Editing a nanobody against a Zn-ribbon-like actinomycete protein

The target is a conserved protein from Actinomycetes that contains a Zn-ribbon-like motif and possibly binds RNA.

Target sequence: MGEADLAELLAFIPRWLAVVDAETPRQRAAELNELLTMSSSHPRLTDHADGGWHIHYRDDDLGLAGVVRAVVSVGTALHLTGRGMDRLSRCALAECGRAYGDFTRAGRQRYCSHACANRDAVRRFRARRAERSG
Starting nanobody, numbered sequentially along the chain: QVQLQESGGGLVQAGGSLRLSCAASAASSRFDIMGWYRQAPGKERAAAAAAHSDGTTVAADSVKGRFTISRDNAKNTVYLQMNSLKPEDTAVYYCAALKIGFLLLDYWGQGTQVTVSS

Computed backbone of the complex, before any changes:
């Protein structure tokens, strides 16, 4: 990857984090729409030399950073509109805080992983024991 | 579970030097990008310098020639040598490690304060 590609990608990161950390669905949509607009990609129909029409969502001549921006922005939009605007959050385990997408059926995932959920459960159990002992 | 351990911040006089380091523990795979973002009071977090796993590096225009980033892929560790420090370099410096896929997987350190006195 070139230096210019790396610089563009790094500038994108804080903008994507604003989508993750949005406080309301309306704010999240606004932030994500800004990202989608900044991408030169939009859905369109195209064909190949080996046949068949398909949907394409990025410019053919994008550099690596442009491809990543389009994939991440469009992928997030598809996930949220298909599953719900609240299906993107930060892990509830304070020391983790990693961004995650909720792909569960119920849409009530609070941790980025089972490991984080288990770790937090152990912490809460220890806190209850400390309170009874104290 | 990935944890980023930062070290090397502190207070330094203008013109001085600091070296930041950040090691990623418990990682099962290499990160695409490791680097440093900084956030000065009242400002947005912005990239200071970063290194891609292929050896490509970048630094913000405001720190080019003064900050040098290096990366040890085998140790999942990134280093930032900061020379000729200025008061405007005062900020909390956050280590970042990124894996690029369908969704962006972002890992962040707790931040280390760098304060440059005049």
């Amino acid at each position: 990857m070139g230096e210019a590609d790396l610089a563009e990608l790094l500038a994108f990161i804080p903008r994507w984090l604003a989508v993750v950390d949005a406080e309301t669905p309306r704010q999240r949509a606004a932030e994500l729409n800004e990202l989608l607009t900044m991408s030169s990609s939009h859905p369109r129909l195209t064909d190949h030399a080996d046949g068949g029409w398909h949907i394409h969502y990025r410019d053919d001549d994008l550099g690596l950073a442009g491809v990543v921006r389009a994939v991440v922005s469009v992928g997030t939009a598809l996930h949220l509109t298909g599953r719900g605007m609240d299906r993107l959050s930060r892990c509830a385990l304070a020391e983790c805080g990693r961004a995650y997408g909720d792909f569960t059926r119920a849409g009530r995932q609070r941790y980025c992983s089972h490991a984080c959920a288990n770790r937090d459960a152990v912490r809460r159990f220890r806190a209850r024991r400390a309170e009874r002992s104290g | 579970q990935v944890q980023l351990q930062e070290s090397g911040g502190g207070l330094v006089q203008a013109g001085g030097s600091l070296r930041l380091s950040c090691a990623a523990s418990a990682a099962s795979s290499r990160f695409d990008i490791m680097g440093w973002y900084r956030q000065a009071p009242g400002k947005e977090r912005a990239a200071a310098a970063a290194a891609h796993s292929d050896g490509t590096t970048v630094a913000a225009d405001s720190v080019k020639g003064r900050f040098t980033i290096s990366r040890d892929n085998a140790k999942n560790t990134v280093y930032l040598q900061m020379n000729s420090l200025k008061p405007e370099d005062t900020a909390v410096y956050y280590c970042a490690a990124l894996k690029i896929g369908f969704l962006l997987l972002d890992y962040w350190g707790q931040g280390t304060q760098v304060t440059v006195s005049s």

Every structure here is a computed model, and every change in binding is read from how a model rates the variant's interface; nothing has been measured.

1. The first mutant carries two edits in the binder's third binding loop (CDR3): leucine 104 to phenylalanine and tyrosine 107 to aspartate. In the baseline, meaning the best design so far, Leu104 lies against the target's helical Ile13 and Trp16, while Tyr107 contacts and hydrogen-bonds to the target's Arg98. Taken together, the two edits are predicted to disfavor binding, so the baseline stands. Neither new side chain is placed reliably. Aspartate gives up tyrosine's aromatic surface, which may hurt, but the pair leaves each edit's share unknown.

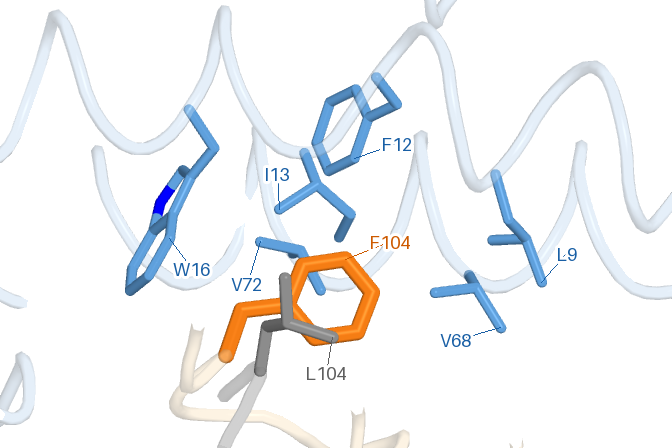
Leucine 104 to phenylalanine, with the old side chain in gray, the new one in orange and target residues including Ile13 and Trp16 in blue. Throughout, dashed lines are the polar contacts of just the one model drawn; the discussion ignores those that don't recur across predictions.

2. The next mutant has one edit in the first binding loop (CDR1), isoleucine 33 to valine. Ile33 nestles against Leu6 and Leu9 on the target's helical, nonpolar face. If this edit is tested, it should come out behind the baseline, according to the prediction, and it is not kept. Val33 still meets Leu6 but no longer Leu9, and the salt bridge between the binder's Asp106 and the target's Arg90 also disappears from the model. The likely reason is that the shorter side chain fills less of the nonpolar surface.

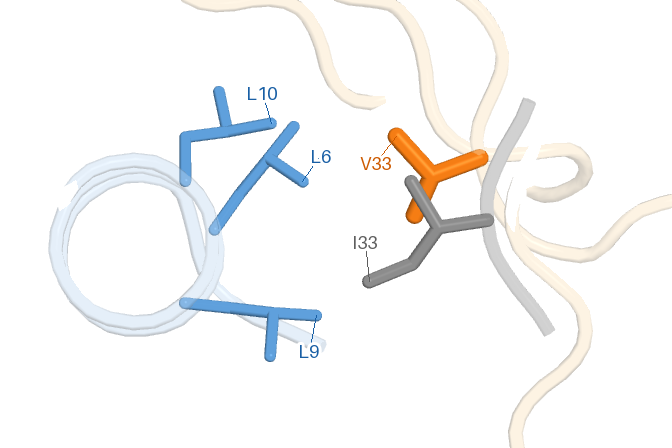
Isoleucine 33 to valine, shown with the target's Leu6, Leu9 and Leu10.

3. This mutant combines threonine 56 to arginine, in the second binding loop (CDR2), with glycine 101 to proline in CDR3. Thr56 touches the target's Met1, Gly2 and Glu3 and hydrogen-bonds to the backbone of Met1; Gly101 only grazes Val72. Modeling suggests that, upon this double edit, the binder loses a great deal of affinity for the target, and the baseline is unchanged. Neither replacement has a trustworthy position. Proline stiffens a backbone that glycine leaves flexible, a plausible source of trouble, but the arginine could equally be to blame.

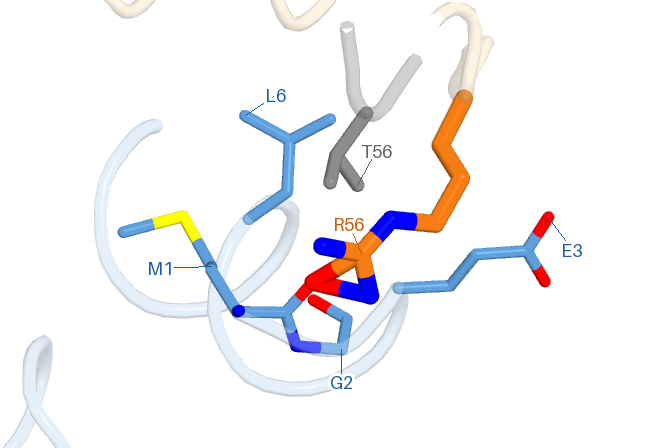
Threonine 56 to arginine, shown with the target's Met1, Gly2, Glu3 and Leu6.

4. Two positions change again: isoleucine 33 to leucine and glycine 101 to glutamate. As before, Ile33 sits against the target's Leu6 and Leu9, and Gly101 lies near Val72 with little contact. Taken together, these edits are predicted to disfavor binding, and the baseline carries on. The model places neither new side chain with confidence. Glutamate brings a negative charge close to a nonpolar residue, which probably costs something, though leucine's part cannot be separated out.

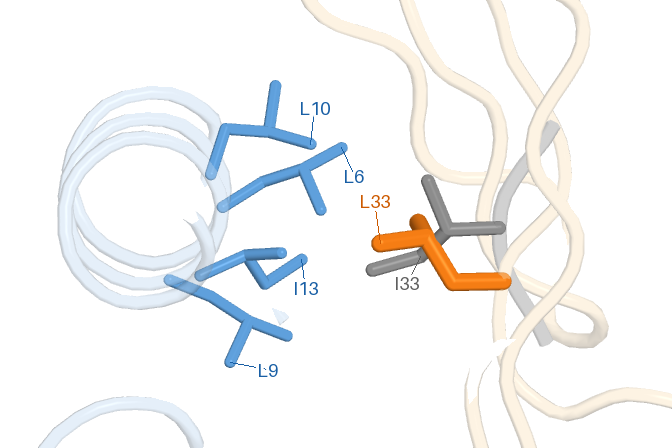
Isoleucine 33 to leucine, shown with the target's Leu6, Leu9, Leu10 and Ile13.

5. Here the single edit is leucine 98 to phenylalanine, near the start of CDR3, where Leu98 rests on the target's Ile13. If it is tested, it should come out ahead of the baseline, the model predicts, so Phe98 is carried forward. Phe98 keeps the contact with Ile13, perhaps with more nonpolar surface to offer. Elsewhere, the binder's His52 now reaches Leu6 and Asp106 hydrogen-bonds to the backbone of Ala99, while Tyr37 loses its hydrogen bond to the backbone of Leu10.

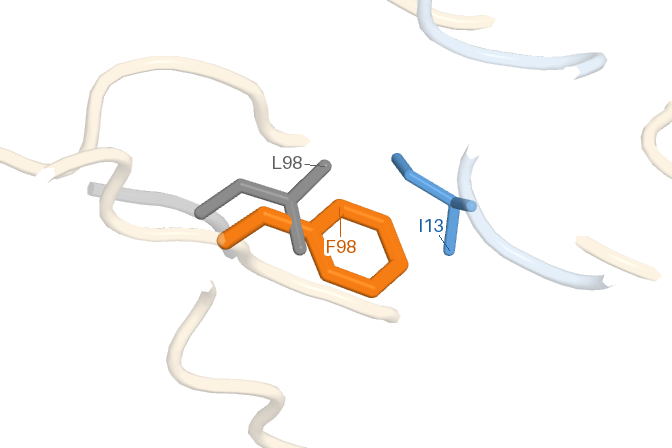
Leucine 98 to phenylalanine, shown with the target's Ile13.

6. In CDR2, the edit is aspartate 54 to asparagine. Asp54 hydrogen-bonds to the backbone of the target's Met1, at the chain's start. Modeling suggests that, upon this edit, the binder retains its affinity for the target; with no gain, the baseline stays as it was. Asn54 makes the same hydrogen bond, and Tyr37 regains its own to the backbone of Leu10. The negative charge therefore seems dispensable here, since a neutral polar side chain does the same job.

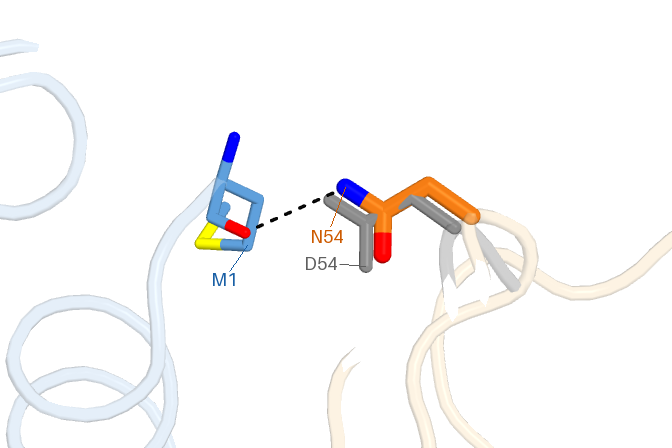
Aspartate 54 to asparagine, shown with the target's Met1.

7. The edit is valine 58 to isoleucine, at the far end of CDR2, where Val58 meets the target's Leu6 and Ala7. Taken on its own, it is predicted to be binding-neutral, and the baseline is kept. Ile58 reaches further, touching Glu3 and Leu10 as well, and the binder's Leu104 picks up Phe12. Against that, Asp106 loses its hydrogen bond to the backbone of Ala99, which may offset the extra nonpolar contact.

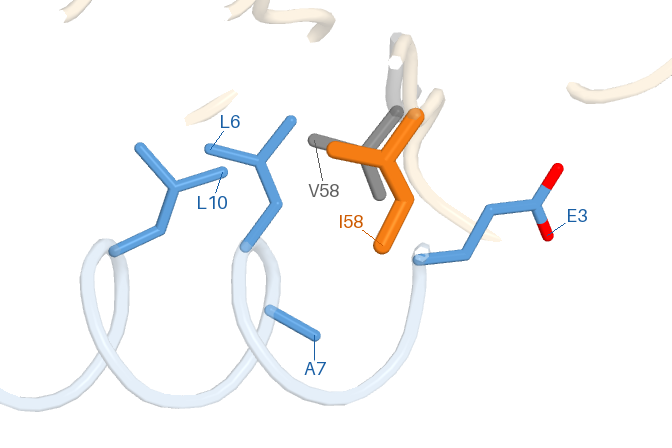
Valine 58 to isoleucine, shown with the target's Glu3, Leu6, Ala7 and Leu10.

8. The same residue changes once more, valine 58 to phenylalanine, starting from the same contacts with Leu6 and Ala7. If this edit is tested, it should come out level with the baseline, by the model's estimate, and it is not carried forward. Phe58 adds Leu10 to its neighbors, and Tyr37 again hydrogen-bonds to the backbone of Leu10, but Asp106 once more lets go of Ala99. The site appears to accept an aromatic ring without rewarding it.

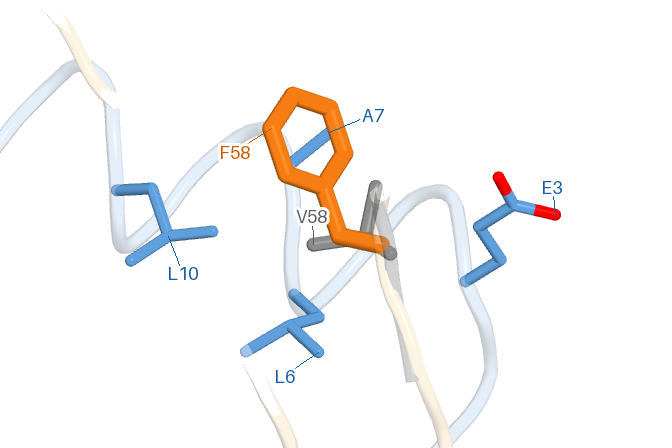
Valine 58 to phenylalanine, shown with the target's Glu3, Leu6, Ala7 and Leu10.

9. Also in CDR2, the edit is alanine 50 to aspartate. Ala50 is a small residue tucked against the target's Leu10. Modeling suggests that, upon this edit, the binder loses much of its affinity for the target, and the baseline remains. The new side chain has no dependable placement, so its contacts cannot be described. The likely problem is a negative charge facing a nonpolar leucine.

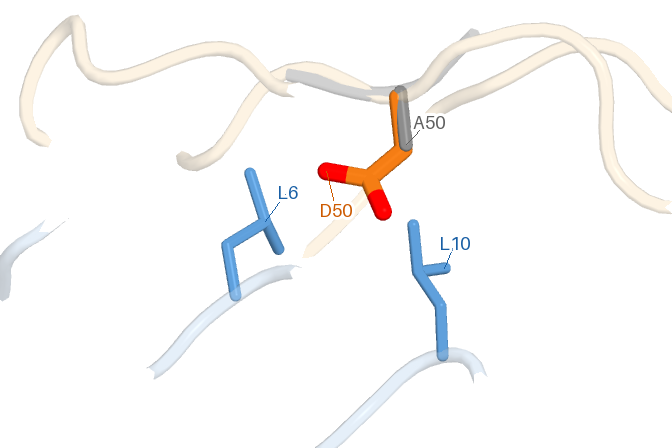
Alanine 50 to aspartate, with the variant laid onto the earlier design's pose, shown with the target's Leu6 and Leu10.

10. Late in CDR3, the edit is tyrosine 107 to phenylalanine. In the current baseline Tyr107 lies against the target's Arg98, without the hydrogen bond seen in the starting design. Taken on its own, the edit is predicted to be binding-neutral, and the baseline is retained. Phe107 holds the same contact with Arg98. That suggests the aromatic ring matters more than the hydroxyl.

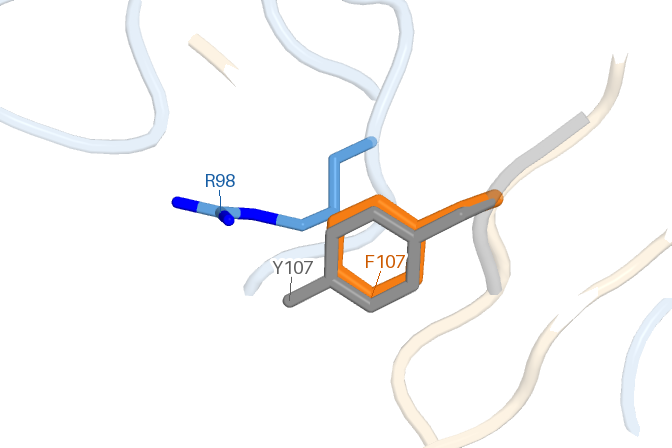
Tyrosine 107 to phenylalanine, shown with the target's Arg98.

11. The edit is leucine 104 to valine, in the part of CDR3 that faces the target's Ile13 and Trp16. If it is tested, it should come out ahead of the baseline, the model predicts, and Val104 joins Phe98 in the new baseline. The smaller Val104 keeps Trp16 but gives up Ile13, while the neighboring Leu103 of the binder now reaches the target's Phe103. Those contacts do not clearly explain the gain; less bulk at this spot may simply suit the loop better.

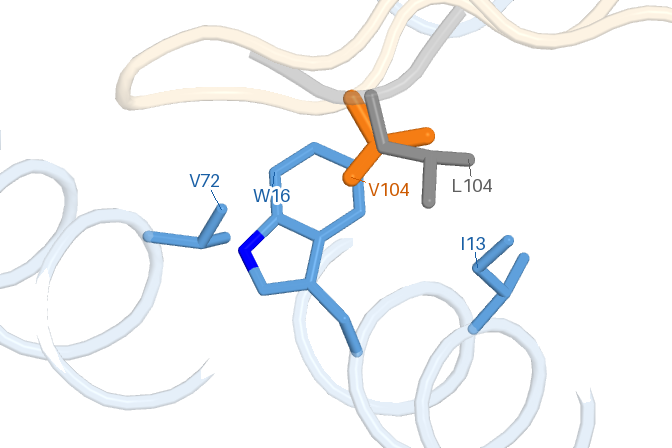
Leucine 104 to valine, shown with the target's Ile13, Trp16 and Val72.

12. Two edits arrive together: aspartate 54 to tyrosine in CDR2 and phenylalanine 102 to tyrosine in CDR3. Asp54 hydrogen-bonds to the backbone of Met1, and Phe102 sits against the target's Gly75 and Phe103. Modeling suggests that, upon this double edit, the binder loses affinity for the target, so the baseline holds. Tyr54 finds no lasting partner, and Tyr102 leaves Gly75 and Phe103 for Val71. Both changes give up existing contacts, and either could account for the loss.

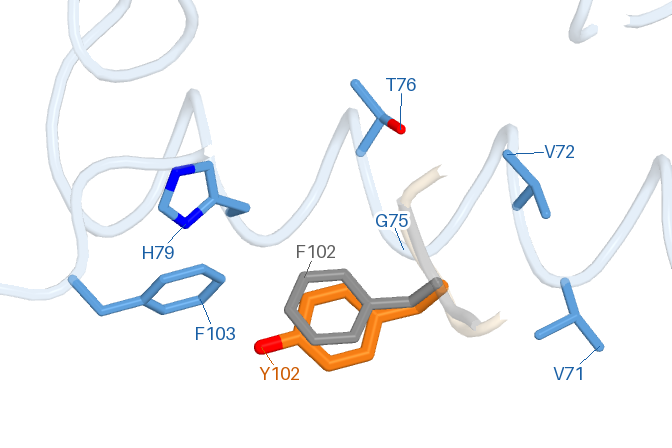
Phenylalanine 102 to tyrosine, shown with target residues including Val71, Gly75 and Phe103.

13. This mutant pairs isoleucine 33 to phenylalanine with phenylalanine 102 to glutamine. Ile33 touches the target's Leu6 and Leu9; Phe102 touches Gly75 and Phe103. Taken together, the edits are predicted to disfavor binding strongly, and the baseline is untouched. Phe33 actually spreads its contacts to Leu10 and Ile13, whereas Gln102 makes only faint ones with Val71, Val72 and Gly75. Swapping an aromatic side chain for a polar one may be the costlier change, but the pair does not prove it.

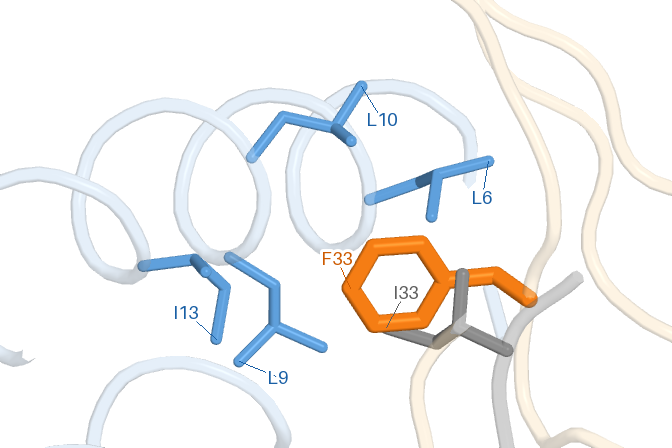
Isoleucine 33 to phenylalanine, shown with the target's Leu6, Leu9, Leu10 and Ile13.

14. The edits are valine 58 to tyrosine in CDR2 and isoleucine 100 to phenylalanine in CDR3. Val58 now contacts the target's Glu3, Leu6 and Ala7, while Ile100 has only light contact with Ile13, Val68 and Val72. If the pair is tested, it should come out ahead of the baseline, the model predicts, and both edits are carried forward. Tyr58 adds Leu10, and Phe100 settles firmly against Leu9, Ile13 and Val68. Larger aromatic surfaces on a nonpolar face probably help, though the credit cannot be divided.

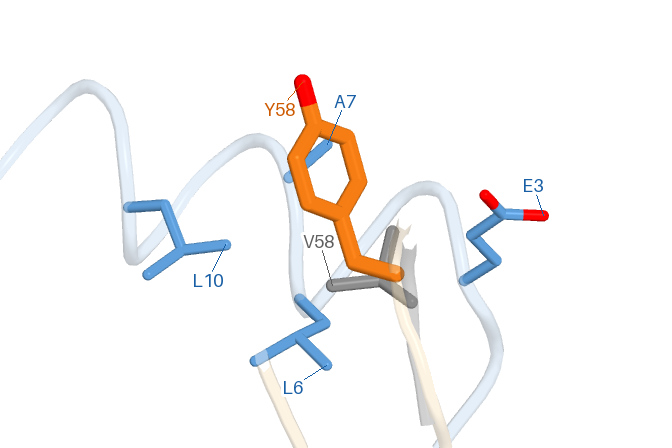
Valine 58 to tyrosine, shown with the target's Glu3, Leu6, Ala7 and Leu10.

15. The edit is aspartate 54 to serine, at the CDR2 position that hydrogen-bonds to the backbone of Met1. Modeling suggests that, upon this edit, the binder retains its affinity for the target, and the baseline does not change. Ser54 makes only slight contact with Met1, and the hydrogen bond is gone. In the model, then, that bond seems to contribute little.

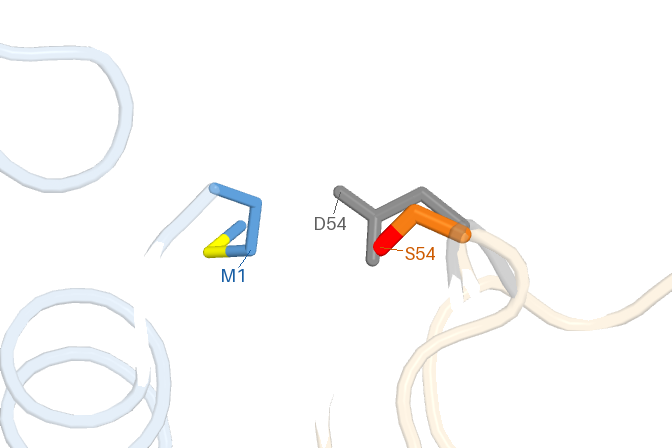
Aspartate 54 to serine, shown with the target's Met1.

The overall best design is therefore the one carrying Tyr58, Phe98, Phe100 and Val104, predicted to bind far better than the starting nanobody.

Final nanobody: QVQLQESGGGLVQAGGSLRLSCAASAASSRFDIMGWYRQAPGKERAAAAAAHSDGTTYAADSVKGRFTISRDNAKNTVYLQMNSLKPEDTAVYYCAAFKFGFLVLDYWGQGTQVTVSS

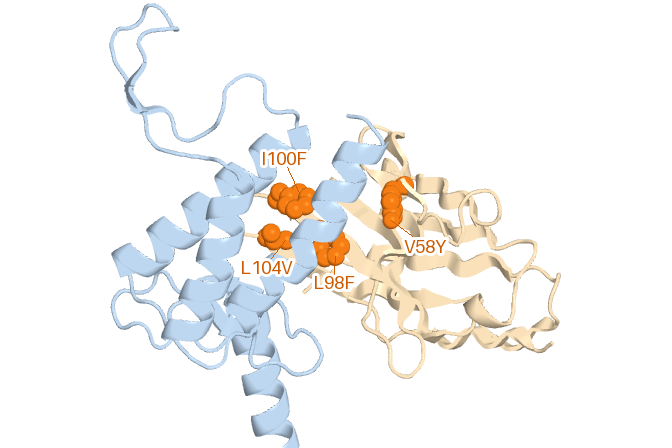
The whole final complex, with the target in pale blue, the binder in pale orange and the side chains that differ from the start as orange spheres.

What this target wants, as far as the predictions go, is a largely nonpolar binder surface against its helices. They favor isoleucine at 33, facing Leu6, Leu9 and Leu10: valine alone is worse, while leucine and phenylalanine were seen only in losing pairs. Position 50 calls for something small and uncharged beside Leu10; aspartate is the clearest thing to avoid.

In CDR3, phenylalanine at 98 is favored against Ile13, and valine beats leucine at 104 near Trp16. Tyrosine at 58 and phenylalanine at 100 are favored as a pair; isoleucine or phenylalanine alone at 58 brought no gain in an earlier baseline. Phenylalanine at 102 is worth keeping, since tyrosine and glutamine both appeared in losing pairs, and position 107 accepts tyrosine or phenylalanine against Arg98.

Polar contacts frame this surface. Asp106 pairs with Arg90, and Lys64 with Glu3, though neither binder residue was varied. Position 54 tolerates asparagine or serine. Threonine at 56 and glycine at 101 are the cautious choices, because their replacements were tried only in losing combinations.